Interviewer: A binder for this site has to satisfy acids, bases and amides that sit close around a small greasy patch, next to a loop that exposes its backbone. Each polar group it covers needs a partner, and like charges must be kept apart. The target is an RsaL-like helix-turn-helix (HTH) domain-containing protein from an unclassified Pseudomonas, and the binder is a nanobody. Every structure and every outcome we discuss is computed; none has been measured at the bench.
The target sequence is: MKPNKSRNSALVRELVQRRVDHNLSQKAFWARFGISQANASRIETTAMLSPSLSILLQLYAQGVIPDERLAVCDARD
The starting nanobody is: QVQLQESGGGLVQPGGSLRLSCAASGSISSSYYMGWYRQPPGKQREWVATIYRSGSLDYADSVKGRFAISRDNAKNTVYLQMNDLKPEDTAVYYCNANDLGRRSWGQGTQVTVSS

Predicted starting complex, target first:
């Protein structure tokens, strides 16, 4: 099943605005989702998201997953 | 699409309080989030506060503990309670709604904090 490109594009644009609103760099924002800076740049440029990442980001964008909950799920920390 | 109309701005002394209201023409419960921005004189518009569809809240560091955003879905209105106001809070305050990459803005309401 192909990702919904128009929804993913709108989602990514909105998340970029949120990271800008919070004064977060591309690297700092996306690292919280376990995403490397290279992939973060590709996501912001192309809005290509796997289905699972798209679902996660939609829940985050709606506030279902608060920032503090996301921080405690960091696999590297 | 949502049309937004702010009210409640005015002139207030430092330490005072104001409550801003943002009345919407469409249901606010369908927006991914709603929020407040402000534009101080001669400066760029800056983010103030957000209320997400889930009910989660977020605030800019400069207003934490002094401002409170809230929502009344029955009245289709978002509020910004501003306490302990300071001269640096002087700005035009804008309400916004975001429906997944489509942002709607109100006309703005002036808040002036001056002794």
């Amino acid at each position: 099943m192909k990702p919904n490109k128009s929804r993913n594009s709108a989602l990514v644009r909105e998340l970029v605005q949120r990271r800008v609103d919070h004064n977060l760099s591309q690297k700092a924002f996306w690292a919280r989702f376990g995403i490397s800076q290279a992939n973060a740049s590709r996501i912001e440029t192309t809005a290509m998201l796997s289905p699972s990442l798209s679902i996660l980001l939609q829940l985050y964008a709606q506030g279902v997953i608060p920032d503090e909950r996301l921080a405690v799920c960091d696999a590297r920390d | 699409q949502v049309q937004l109309q702010e009210s409640g701005g005015g002139l207030v002394q430092p330490g005072g309080s104001l409550r801003l209201s943002c009345a919407a023409s469409g249901s606010i419960s369908s927006s991914y989030y709603m929020g407040w921005y402000r534009q101080p004189p001669g400066k760029q518009r800056e983010w103030v506060a957000t209320i997400y569809r889930s009910g989660s809240l977020d605030y800019a560091d400069s207003v934490k503990g002094r401002f409170a955003i809230s929502r009344d879905n029955a009245k289709n209105t978002v509020y910004l309670q501003m306490n302990d106001l300071k001269p640096e809070d002087t700005a035009v305050y804008y309400c916004n709604a975001n429906d997944l990459g489509r942002r709607s803005w109100g006309q703005g309401t002036q808040v002036t904090v001056s002794s």
Numbers run sequentially along each chain. What does the target show the binder?

Designer: Its helices present A10, L11, E14, Q17, R18, D21, H22, A61, Q62, D67 and E68, and its loops add G63, V64 and P66. The starting nanobody is the first incumbent, and each mutant is compared with the incumbent of the moment.

Interviewer: Start with D58->Q in CDR2. What does D58 do?

Designer: The binder's D58 hydrogen-bonds to the target's H22 but sits close to D67, another acid. The mutant scores above the incumbent and replaces it. Q58 is now modelled with a hydrogen bond to D67, while the binder's W47 loses its packing on D21. The likely gain is that a neutral amide removes the clash of like charges.

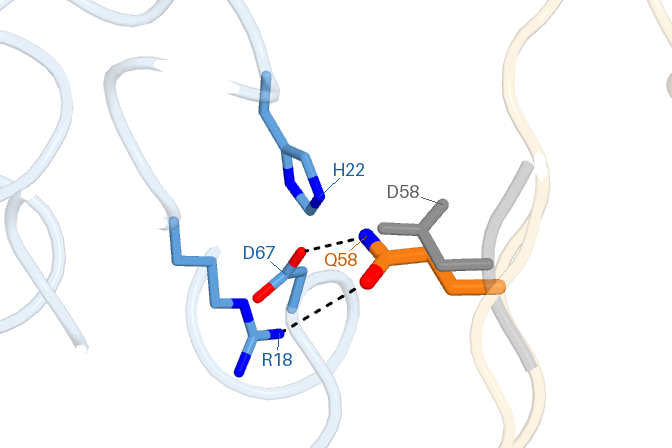
D58->Q in close-up, with the old side chain gray, the new one orange, and the target's R18, H22 and D67 blue. Throughout, dashed lines are the polar contacts of just the one model drawn; the description keeps to bonds found in a majority of the models.

Interviewer: Next is S54->L, also in CDR2. What is at stake there?

Designer: S54 shares a backbone-to-backbone hydrogen bond with the target's Q62. Its side chain also bonds to the backbone of Q62 and G63, and it packs against G63 and V64. The mutant scores far below the incumbent, which stays. The model can't place L54 with confidence. Leucine's side chain has no hydrogen-bonding group, so it probably leaves that exposed backbone unsatisfied.

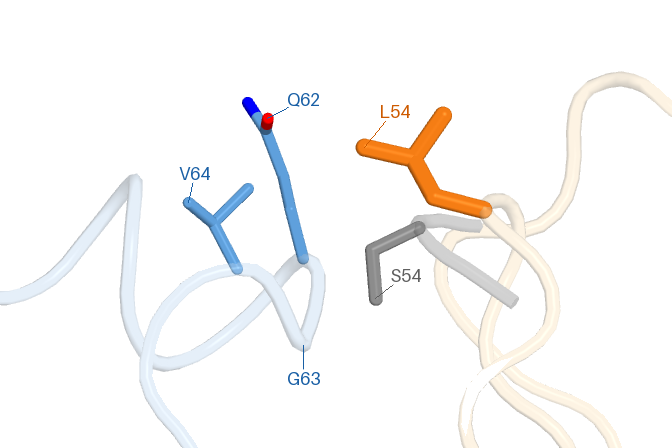
S54->L beside the target's Q62, G63 and V64.

Interviewer: And R103->N in CDR3?

Designer: In the incumbent, R103 forms salt bridges with the target's E14 and D21 and packs on Q17. The mutant scores far below, so the arginine is kept. N103 has no reliably modelled position. Asparagine is shorter and uncharged, so the loss of both salt bridges is a reasonable explanation.

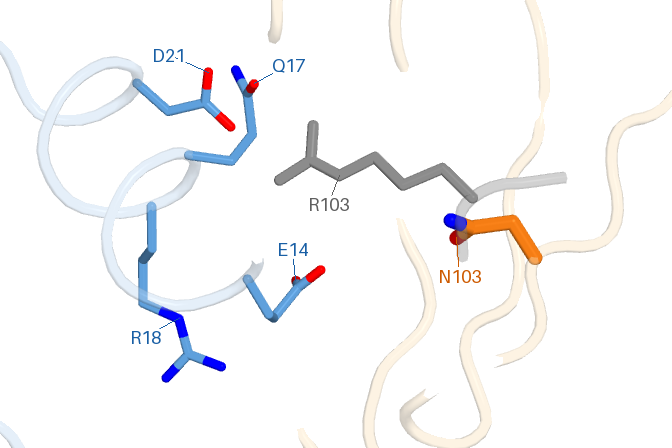
R103->N near the target's E14, Q17, R18 and D21.

Interviewer: Y32->F in CDR1 removes a single hydroxyl. What does Y32 touch?

Designer: It packs on the target's A61 and Q62, with no hydrogen bond listed. The mutant scores about level with the incumbent, and Y32 stays. F32 keeps no steady contact with the target, yet the score hardly moves, which suggests that the tyrosine's packing contributes little here.

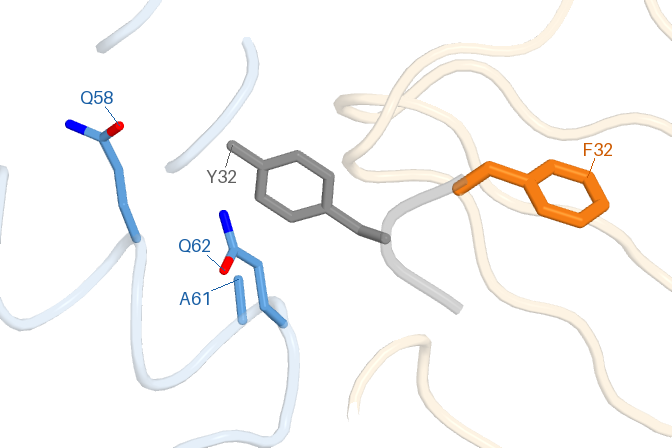
Y32->F, drawn with the target's Q58, A61 and Q62.

Interviewer: Its neighbour changes more drastically: Y33->R.

Designer: Y33 hydrogen-bonds to the target's E14 and packs on it. The mutant scores far above the incumbent and takes its place. R33 still packs on E14 and now forms a salt bridge with it. Elsewhere, the binder's N98 gains a hydrogen bond to Q17, as does the backbone of G101. Pairing a positive side chain with an acid is the likely main benefit.

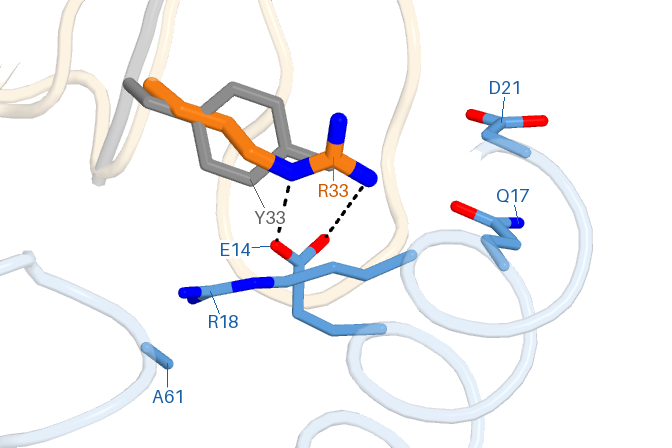
Y33->R with the target's E14, Q17, R18, D21 and A61.

Interviewer: Then R53->L in CDR2. What does that arginine hold?

Designer: R53 shares a backbone-to-backbone hydrogen bond with the target's Q62, makes a further hydrogen bond to it, and packs on it. The mutant scores below the incumbent, though not drastically, and isn't carried forward. L53 keeps the backbone pairing and the packing but loses the extra hydrogen bond, as a greasy side chain would. R33 gains a salt bridge with D21 and N98 loses its bond to E14, so the balance isn't simple.

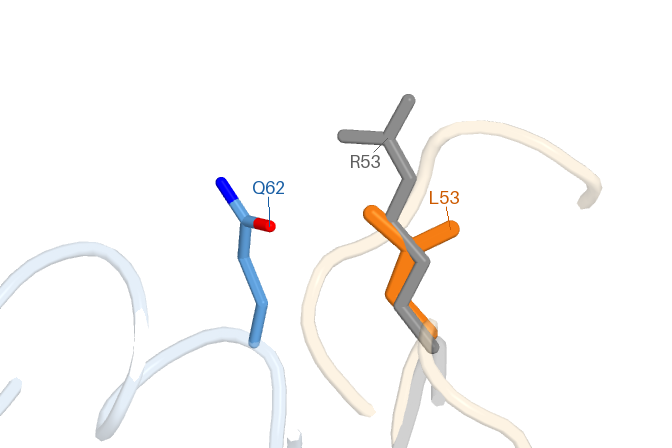
R53->L at the target's Q62.

Interviewer: Back to position 58, with Q58->H.

Designer: Q58 hydrogen-bonds to the target's D67. The mutant scores far below the incumbent, so glutamine remains. H58 isn't confidently placed. Histidine can hydrogen-bond too, so polarity alone doesn't account for the drop; its ring may simply suit the space less well than a flexible amide.

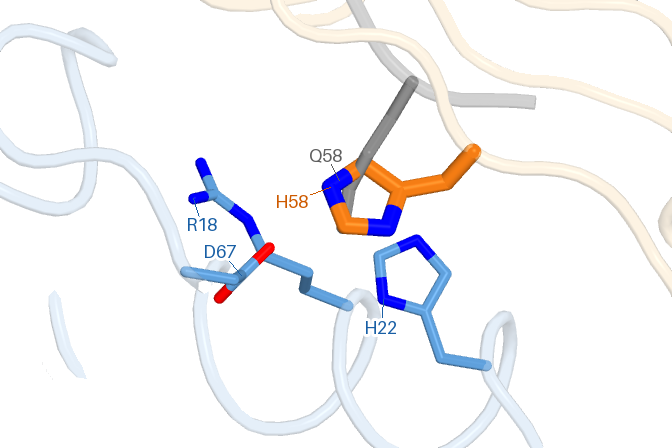
Q58->H near the target's R18, H22 and D67.

Interviewer: L100->I in CDR3 looks conservative. What does the leucine meet?

Designer: It packs on the target's A10 and L11, the greasy patch. The mutant scores far below the incumbent, and L100 stays. The model gives I100 no dependable position. The two side chains are equally greasy and equal in size, so the difference probably lies in shape: isoleucine branches closer to the backbone.

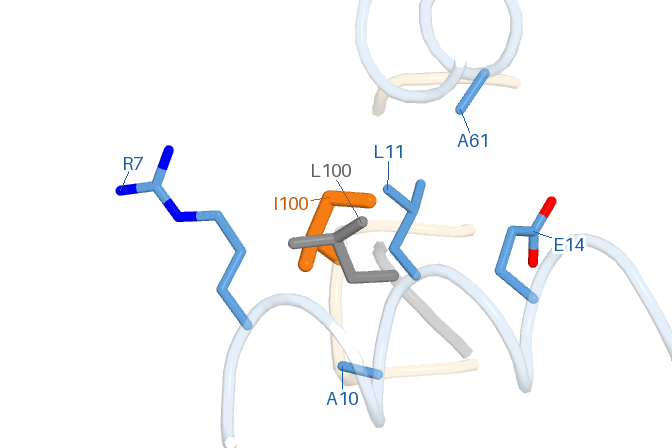
L100->I with the target's R7, A10, L11, E14 and A61.

Interviewer: Now R33->K, which swaps one positive charge for another.

Designer: R33 packs on the target's E14 and forms a salt bridge with it. The mutant scores far below the incumbent and is dropped. K33 has no confident placement. Positive charge by itself doesn't seem to be enough; arginine's broader head, with more hydrogen-bonding groups, may be what holds the acid.

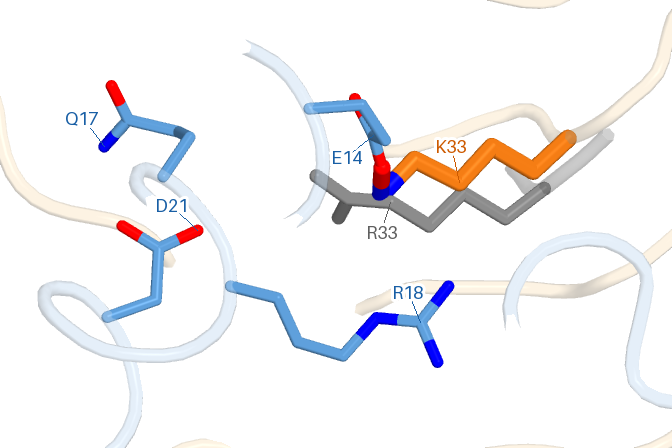
R33->K beside the target's E14, Q17, R18 and D21.

Interviewer: Y52->F in CDR2 takes off another hydroxyl.

Designer: Y52 hydrogen-bonds to the target's R18 and packs on R18, Q62 and G63. The mutant scores far below the incumbent, so Y52 is kept. F52 retains all of that packing but loses the bond to R18, and R53 also loses its hydrogen bond to Q62. The missing hydroxyl is the plainest explanation.

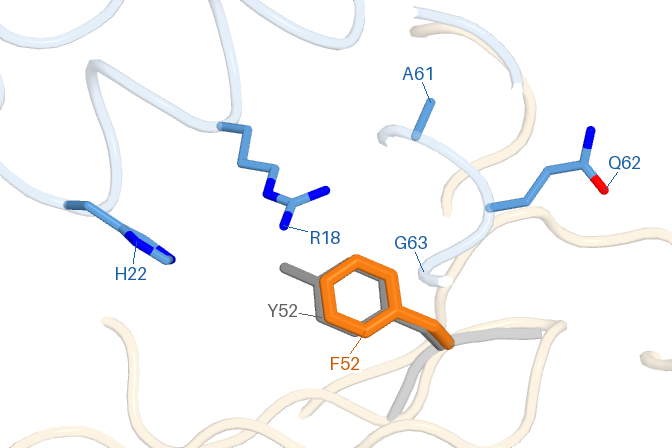
Y52->F with the target's R18, H22, A61, Q62 and G63.

Interviewer: S56->Y, again in CDR2, goes from small to large.

Designer: S56 makes one hydrogen bond, to the backbone of the target's G63. The mutant scores above the incumbent and becomes the new one. Y56 packs on G63, P66 and E68, and it hydrogen-bonds to E68 and to the backbone of D67. A large aromatic side chain that also carries a hydroxyl can probably use more of this loop than serine can.

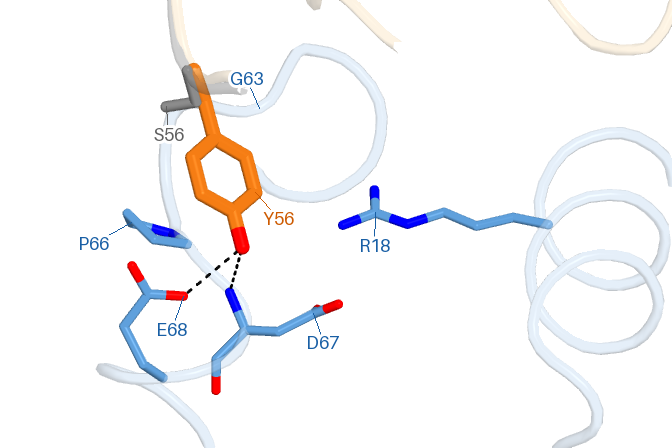
S56->Y with the target's R18, G63, P66, D67 and E68.

Interviewer: R53 comes up again, this time as R53->D.

Designer: R53 still has its backbone pairing, its extra hydrogen bond and its packing, all with the target's Q62. The mutant scores far below the incumbent, and the arginine stays. D53 makes only marginal contact with Q62, and even the backbone pairing is gone. Losing that whole set of contacts probably explains the fall.

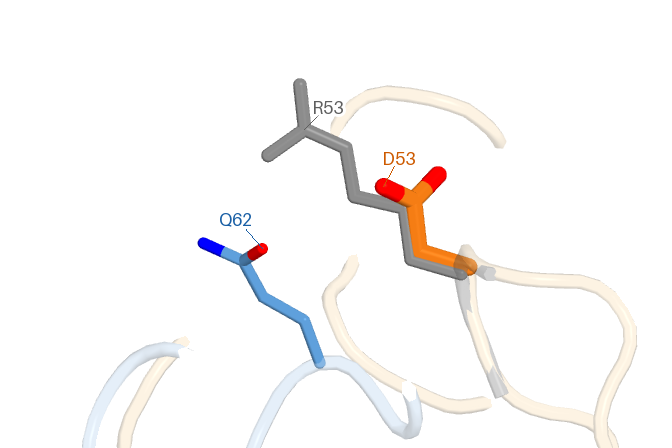
R53->D at the target's Q62.

Interviewer: Next, a triple mutant: Y32->I/D99->N/R103->N. What do the three old residues do?

Designer: Y32 packs on the target's A61 and Q62, D99 has no steady contact, and R103 packs on Q17 and forms a salt bridge with D21. The mutant scores above the incumbent, so all three mutations are carried forward. I32 packs on E14, A61 and Q62, while N99 and N103 make no steady contact. R53 loses its extra hydrogen bond to Q62 and its packing there. The contacts don't show which mutation helps. R103->N falls far short when tried alone, but in an earlier background with Y33 and S56.

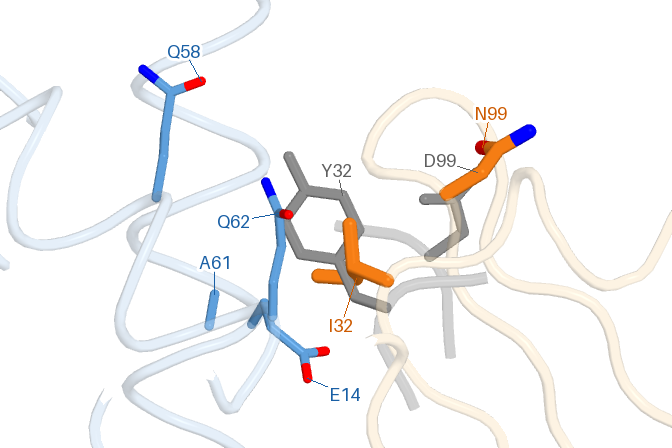
Y32->I and D99->N from the triple mutant, with the target's E14, Q58, A61 and Q62.

Interviewer: R33->I puts a greasy side chain opposite E14.

Designer: R33 packs on that target acid and forms a salt bridge with it. The mutant scores far below the incumbent, and R33 stays. I33 isn't placed with confidence. Isoleucine can't pair with the acid's charge, which probably explains the loss.

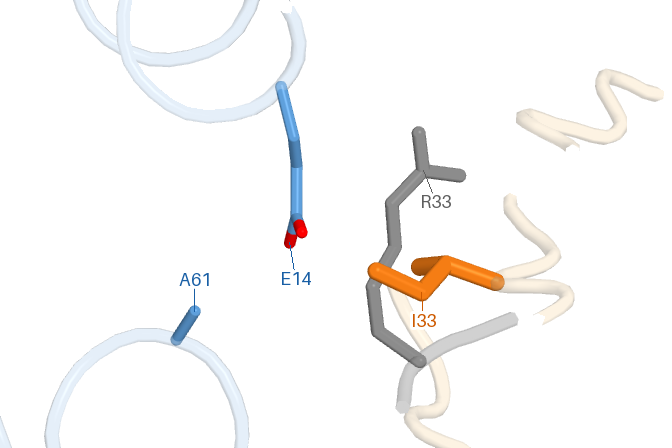
R33->I with the target's E14 and A61.

Interviewer: Another triple: Y52->D/N98->D/L100->F.

Designer: Y52 hydrogen-bonds to the target's R18 and packs on R18, Q62 and G63. N98 hydrogen-bonds to E14, and L100 packs on A10 and L11. The mutant scores far below the incumbent, which is unchanged. None of the three new side chains has a trustworthy position. D98 would put an acid near E14, a plausible source of repulsion, but the blame can't be divided among the three.

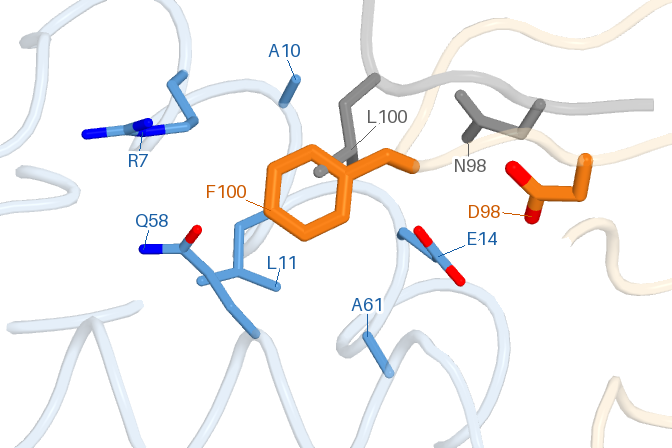
L100->F and N98->D from the triple mutant, with the target's R7, A10, L11, E14, Q58 and A61.

Interviewer: And R53->Q/S54->F/L100->F?

Designer: R53 now has only its backbone pairing with the target's Q62. S54 has that pairing too, along with side-chain bonds to the backbone of Q62 and G63 and packing on G63 and V64. L100 packs on A10 and L11. The mutant scores far below the incumbent and is set aside. Q53 keeps its pairing, F54 packs on Q62 and V64 without any hydrogen bond, and F100 shifts to L11, Q62 and the target's Q58. The lost bonds at position 54 are a likely factor, but the three mutations aren't separated.

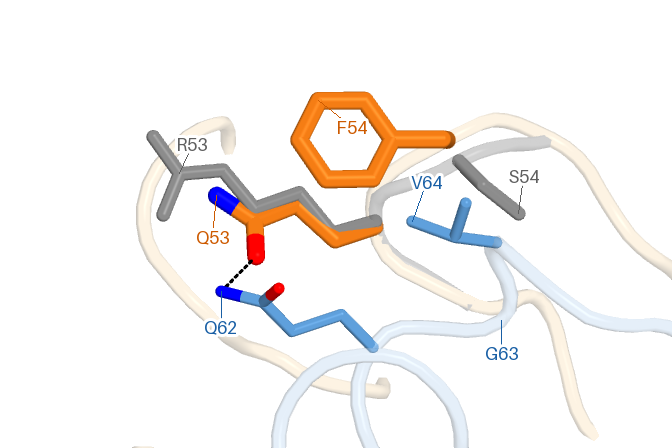
S54->F and R53->Q from the triple mutant, with the target's Q62, G63 and V64.

Interviewer: Which design stands at the end?

Designer: The best is the incumbent carrying Y32->I, Y33->R, S56->Y, D58->Q, D99->N and R103->N. It scores far above the starting nanobody, and its interface is modelled with confidence.
The final sequence is: QVQLQESGGGLVQPGGSLRLSCAASGSISSSIRMGWYRQPPGKQREWVATIYRSGYLQYADSVKGRFAISRDNAKNTVYLQMNDLKPEDTAVYYCNANNLGRNSWGQGTQVTVSS

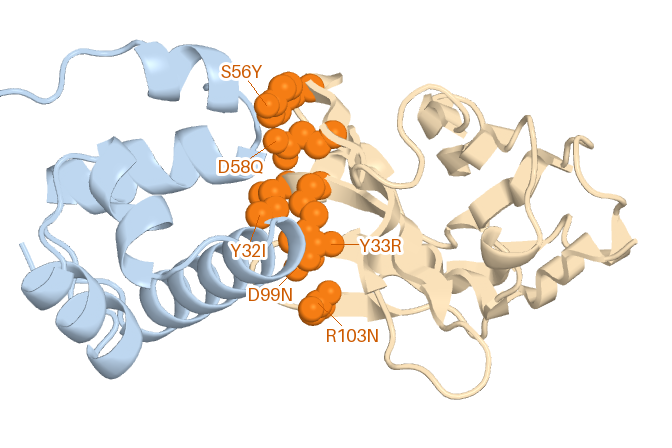
The whole final complex, target pale blue and binder pale orange, with the side chains that differ from the start as orange spheres.

Interviewer: So what does this target want from a binder?

Designer: The predictions favor arginine at position 33, facing the target's E14; tyrosine, lysine and isoleucine all score lower there. At 52 they favor tyrosine, whose hydroxyl reaches R18, since phenylalanine alone costs a lot. At 54 they favor a small side chain that can hydrogen-bond to the loop's backbone: leucine alone does badly, and phenylalanine does no better in company.

At 56, tyrosine beats serine by covering G63, P66 and E68. At 58, glutamine beats both aspartate and histidine beside D67. At 100, leucine suits the A10 and L11 patch; isoleucine alone falls far behind, and phenylalanine appears only in triples that fail to advance. At 53, arginine outscores leucine and aspartate, while glutamine is never tested by itself.

Some positions remain open. Position 32 tolerates phenylalanine, and isoleucine arrives there with two other mutations. Asparagine at 103 is costly alone in the early background but acceptable in the later triple, so its effect seems to depend on its surroundings. Y37, W47 and N98 also touch the target in the final model, but none is tested alone.

What to avoid, on these predictions, is an acid beside D67, a greasy side chain where E14 or the loop backbone needs a polar partner, and the assumption that a similar residue will do the same job.